Mutations of a minibinder against a Chlorobium DUF306 protein

The target is a DUF306 domain-containing protein from Chlorobium.

Target sequence: MSKMVHDMNIHGWLDYRRFAVLLLSMLLLASGCSQQLSKPEQRKPLINTTWRAVEINGSRVMFLPGQKLDVSLVLYASGYIRGYTGCNSFMGSYSRTADLLRLTPADRTEMACSPVIMAREREFIKALRQVARYEISGAVLKLFSKDGSKVLELIAVRAS

Starting binder sequence: QKNINLSDEEFEKKMEKFMEKFKKVNGVDFDDDETRKRFTHAFFQYIYGGSDPYDIKFKEDFQ

In silico complex, binder last:
Amino acid sequence: MSKMVHDMNIHGWLDYRRFAVLLLSMLLLASGCSQQLSKPEQRKPLINTTWRAVEINGSRVMFLPGQKLDVSLVLYASGYIRGYTGCNSFMGSYSRTADLLRLTPADRTEMACSPVIMAREREFIKALRQVARYEISGAVLKLFSKDGSKVLELIAVRAS
Amino acid sequence: QKNINLSDEEFEKKMEKFMEKFKKVNGVDFDDDETRKRFTHAFFQYIYGGSDPYDIKFKEDFQ
Repeated sequence: MSKMVHDMNIHGWLDYRRFAVLLLSMLLLASGCSQQLSKPEQRKPLINTTWRAVEINGSRVMFLPGQKLDVSLVLYASGYIRGYTGCNSFMGSYSRTADLLRLTPADRTEMACSPVIMAREREFIKALRQVARYEISGAVLKLFSKDGSKVLELIAVRAS
Repeated sequence: QKNINLSDEEFEKKMEKFMEKFKKVNGVDFDDDETRKRFTHAFFQYIYGGSDPYDIKFKEDFQ
């Protein structure tokens, strides 16, 4: 097994010295692993993450009978948003500067769902339009209105 | 709704290709709000609105 560069017959060192260097290298491997400080899970990026809504204006978002998909939002690097209201798909745009965020939902499909689902759809779209700032902690995205009220809380969904 | 279940990656790829066509056809470069709204509307119709209503319905077997 002389695939190791330690076979450096370059200048005639004996094989036992290469073995000693190998043993020392193994002992030194621990020195390279302390670079990353362990934080509670890394913060998910705002962009290209699928966010599932879990609160709208303080009310918990429950998966309702007749609902097909989660209430969701994605922000793309292109400056566009995509989402699902629990009933309808929508698209729109966003702008962001530091922690300032403006969401502009625009086009939405026109499917009819139960009155409870349609009411939540209206609340979700209204909350999106009120957003002025965001914070991310781990997999949790919090969205705030101008007055500092939390209007949405979302969690990152794995996959897609 | 033909494309309701697109992954984020598939959706982005479709958007990128459609954006290239949209730019060529309309001679625009996406630097104002009106142009961005027009694009959003056009791409939304491409993805969800299509000429085939069957492709944009919810899957009724999920009821």

None of these binders has been made or tested; all structures and effects on binding are predictions.

The starting binder is the first template, the best design so far on which each mutant is built and against which it is judged. The first mutant combines I4N, in the binder's N-terminal loop, with T40W, in helix 2. The template has no reliable placement on the target, so neither old residue has assignable contacts. With this pair, the predicted affinity falls. The mutant is also unplaced, and the effect of a more polar loop cannot be separated from that of a bulky indole.

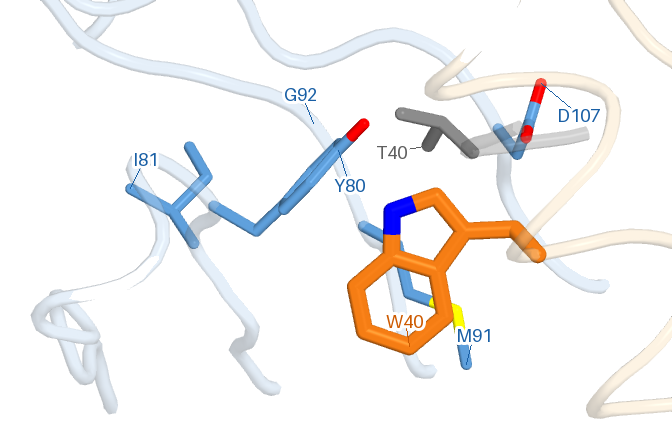
T40W near target Y80, M91 and D107, with the old side chain in gray, the new one in orange and target residues in blue. These views use one predicted model apiece and draw its polar contacts as dashes; the text counts only contacts that most of the models share.

M19Y, in helix 1, and F44Y, in helix 2, replace hydrophobic binder residues that have no established partners. The pair is of note because it impairs predicted binding. Both mutations introduce a phenolic hydroxyl, which can be costly to bury, but the docking is too uncertain to test that explanation.

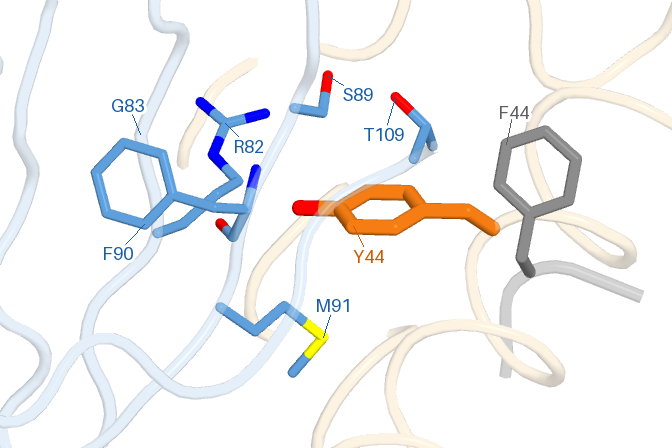
F44Y near target S89, F90, M91 and T109, with the old binder superposed on the new pose.

The next mutant puts aromatic rings at two flexible, nonpolar binder positions of unknown contacts, through L6F in the N-terminal loop and M15Y in helix 1. This variant is dropped, as it is predicted to bind worse. No dependable interface emerges, and neither ring can be blamed individually.

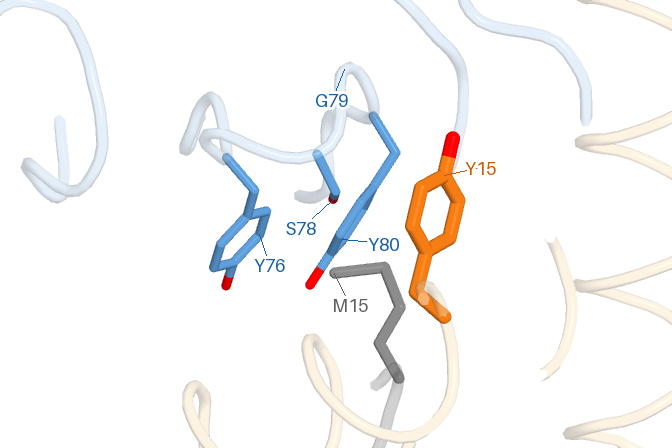
M15Y near target Y76, S78 and Y80.

F11I exchanges a helix 1 phenylalanine, with no defined target contacts, for a β-branched side chain. Its computed effect on binding is unfavorable. The complex remains unresolved, although isoleucine's smaller, nonplanar shape may be a poor substitute for the ring.

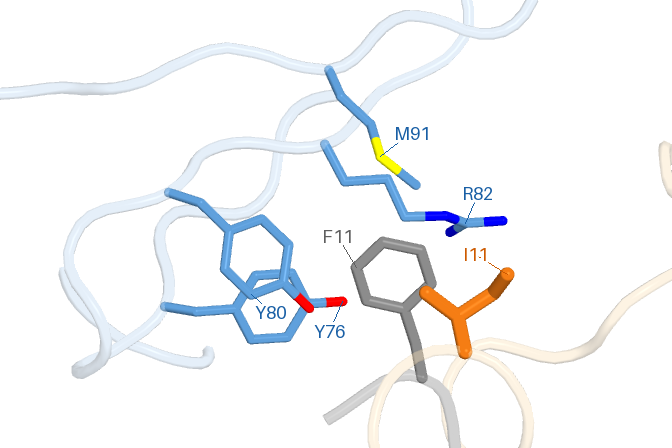
F11I near target Y76, R82 and M91.

F11H revisits that position together with F58D, in the binder's C-terminal loop; neither phenylalanine has a known partner. With both mutations, the predicted affinity stays about where it was. The binder is still not reliably docked. Histidine may preserve something useful in the flat ring at position 11, but F58D could be masking its effect.

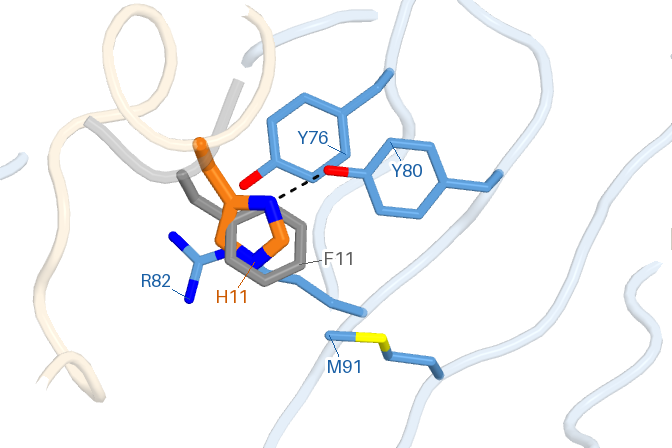
F11H near target Y76, R82 and M91.

F58Y alone adds a hydroxyl to the same unassigned loop residue. The point of interest is that modelled binding hardly moves. No trustworthy contacts appear, and the result fits a position that matters little to this template.

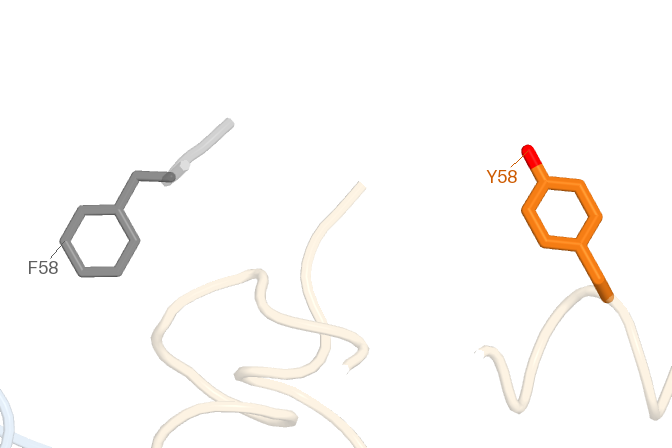
F58Y, with the old binder superposed on the new pose and no target residue close enough to draw.

Y48Q replaces a helix 2 tyrosine, whose contacts are undetermined, with a neutral amide. The variant brings no clear predicted gain or loss. Since both designs lack a settled binding mode, this says little about what the ring could contribute at an interface.

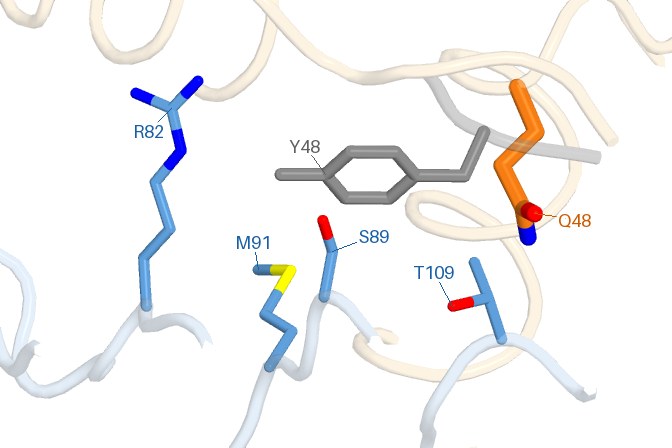
Y48Q near target R82, S89 and T109.

L6A trims a leucine with no assigned partner in the binder's N-terminal loop. The computed effect on binding is essentially null. The placement stays uncertain, and the leucine side chain appears dispensable in this template.

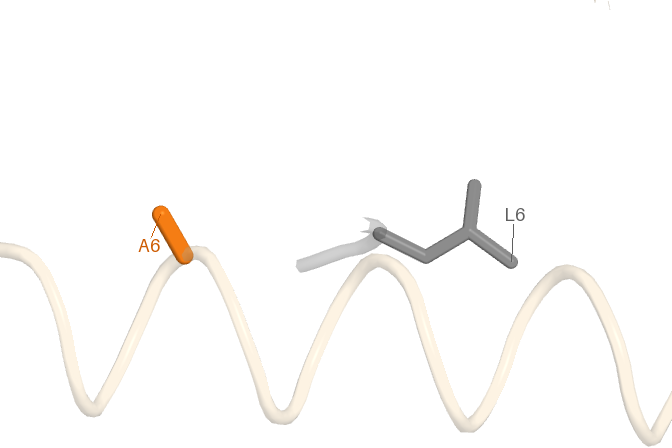
L6A, with the old binder superposed on the new pose and no target residue within drawing range.

Q1S shortens the binder's first residue, which has no identifiable contact either. With Q1S, the expected affinity is about unchanged. No binding mode is established, and swapping polar residues at a probably mobile terminus may simply alter too little.

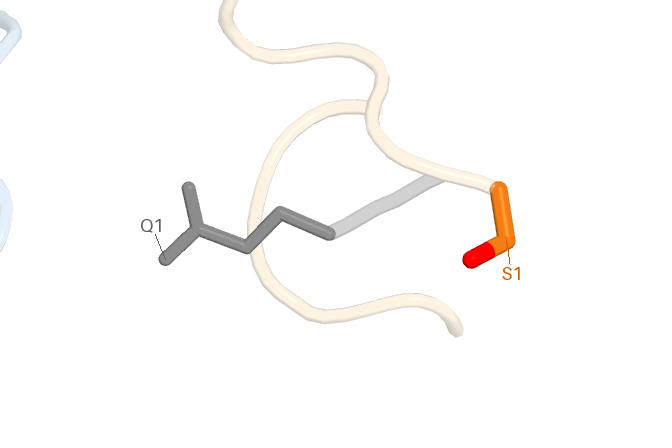
Q1S, with the old binder superposed on the new pose and no target residue near enough to show.

F11L puts a helix-friendly aliphatic residue in place of F11, still without defined partners. It deserves attention because it weakens predicted binding. There are no reliable contacts to explain this, but leucine and isoleucine both fare worse, suggesting that ring shape or size matters beyond hydrophobicity.

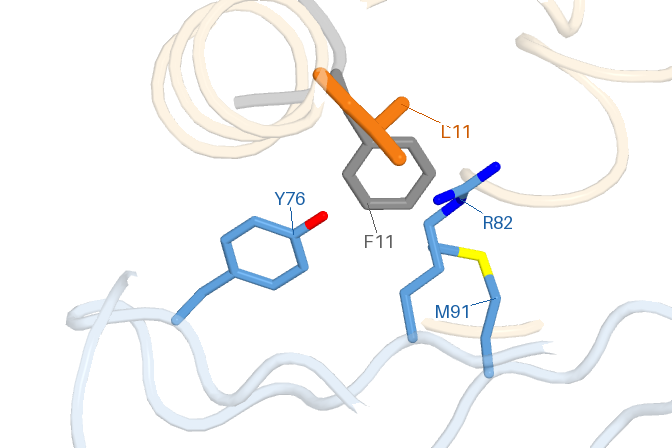
F11L near target Y76, R82 and M91.

I4K, in the N-terminal loop, and M19G, in helix 1, remove two hydrophobic binder side chains of undetermined contacts. The variant is set aside, with poorer predicted binding and no credible docking. Glycine can destabilize a helix, though every mutant that alters I4 or M19 carries a second mutation, so the cause remains open.

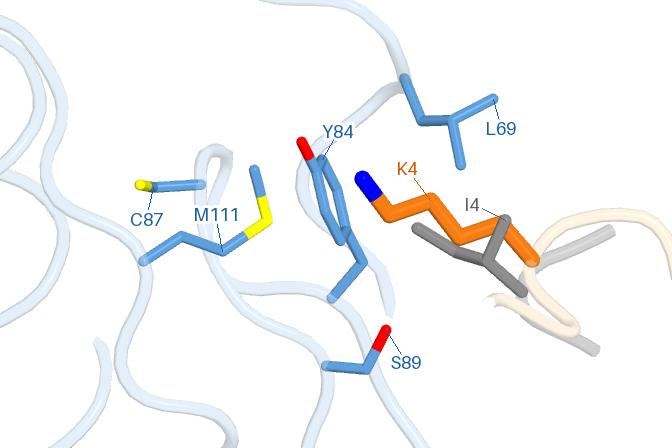
I4K near target L69, Y84 and M111.

S7Q, just before helix 1, is paired with Y48K in helix 2; neither original residue has a known target neighbor. The modelled effect on binding is unfavorable, and the complex is again ill defined. Losing a possible helix-capping serine or adding positive charge at position 48 could each be responsible.

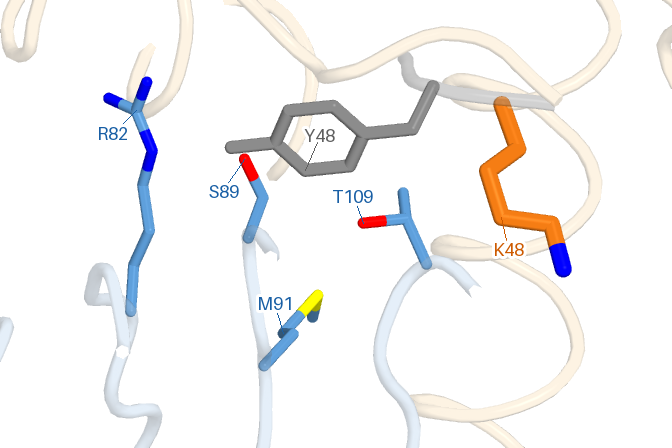
Y48K near target R82, S89 and T109.

D8P, at the start of helix 1, is combined with K37R in helix 2, again replacing residues without assignable contacts. With these mutations, the predicted affinity rises sharply, and the mutant becomes the template. The binder now has a well-defined position, with P8 resting against V74 on a target strand, while R37 makes no persistent target contact. Proline suits the first turn of a helix and offers valine a nonpolar surface in place of a charge. D8P is therefore the likelier cause, although neither mutation is tried alone.

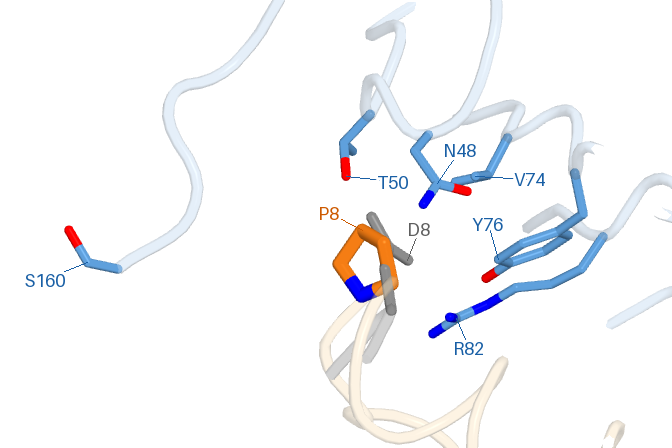
D8P near target N48, V74 and Y76.

T40L alters a helix 2 threonine that lies against target M91 in the new template. It is notable for greatly improving predicted binding, and it is carried forward with D8P and K37R. L40 keeps the M91 contact and also reaches target Y80 and G92. Leucine probably fills this largely nonpolar patch better than a short, polar threonine, and it favors helix formation. Size alone may not suffice, since the T40W mutant fared worse, albeit alongside I4N and in the earlier template.

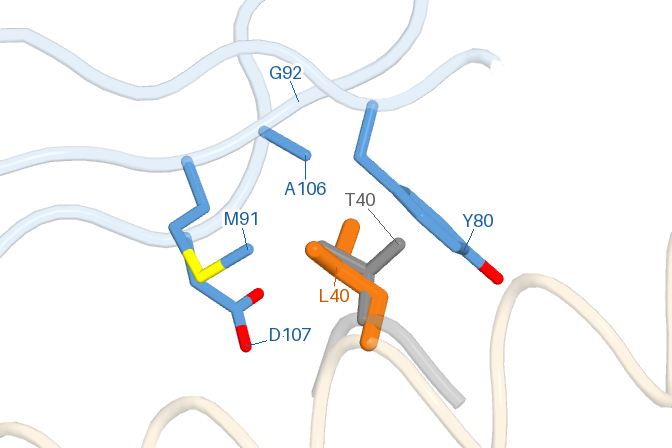
T40L near target Y80, M91 and G92.

H41K replaces a helix 2 histidine that packs against target D107 and hydrogen bonds to it. The variant shows no real gain or loss in predicted binding, and H41 stays. K41 forms a salt bridge with the same aspartate, apparently trading one adequate polar interaction for another.

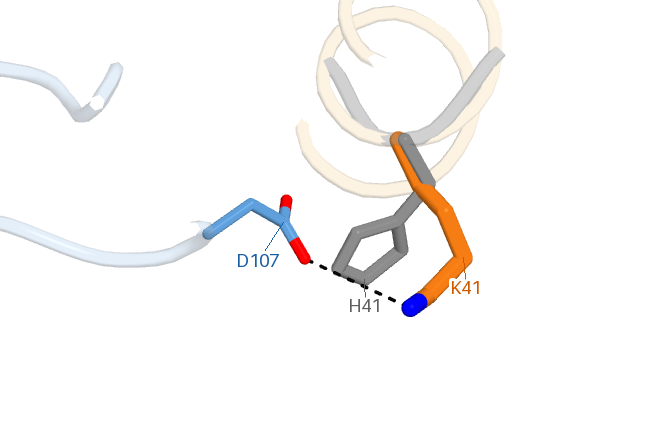
H41K near target D107.

Y48F removes the hydroxyl from a binder tyrosine that now touches target S89 and T109. The computed effect on binding is close to null, so the template is kept. F48 retains S89 but loses T109, and the backbone hydrogen bond between binder P8 and target Y76 also disappears. The contacts do not explain why these losses cost so little, but the hydroxyl seems inessential.

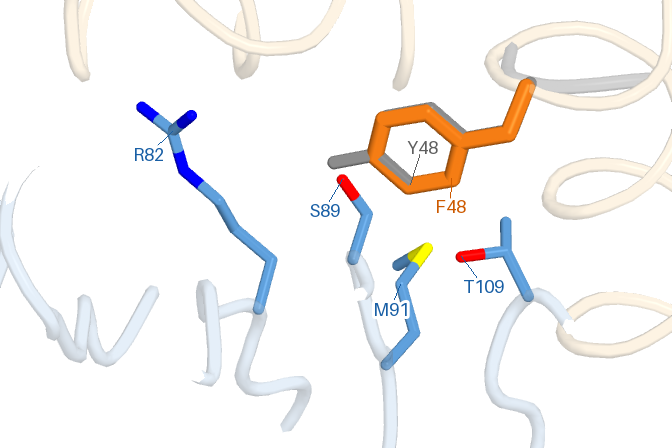
Y48F near target S89 and T109.

The best design overall carries D8P, K37R and T40L. It is predicted to bind far better than the starting binder, through a confidently modelled interface.

Final binder sequence: QKNINLSPEEFEKKMEKFMEKFKKVNGVDFDDDETRRRFLHAFFQYIYGGSDPYDIKFKEDFQ

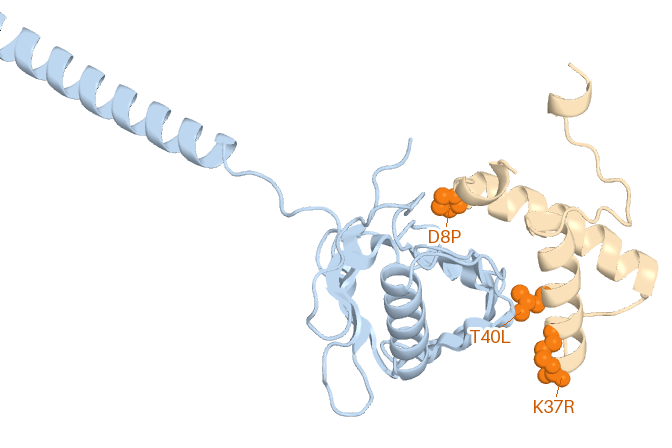
The final complex, with the target in pale blue, the binder in pale orange and side chains that differ from the start as orange spheres.

The predictions favor a binder that covers the target's strands around Y76, Y80 and M91 with nonpolar side chains. On helix 2, the clearest preference is leucine at position 40, against target Y80, M91 and G92. Binder F39 and the loop residue F30 also meet Y80, F43 meets M91, and F44 spans F90, M91 and the stretch from D107 to T109. On helix 1, the favored design has proline at position 8, packed against target N48 and V74 with a backbone hydrogen bond to Y76. Binder F11 lies against Y76, R82 and M91, and M15 against Y76 and Y80, while loop residues I4 and N5 touch target L69.

Polar contacts complete the modelled interface. Binder E12 hydrogen bonds to target N48, the L6 backbone to R82, and R36 to the S78 backbone and, through its own backbone, to Y80. Position 41 accepts histidine or lysine as a partner for target D107, and position 48 accepts tyrosine or phenylalanine beside S89.

The predictions argue against isoleucine or leucine at position 11. More tentatively, they discourage polar residues at position 4, tryptophan at 40, tyrosine at 15 or 44, and replacement of M19, each seen only in double mutants. All these cautions come from a template without a settled binding mode, so they are less secure than the preference for leucine at position 40.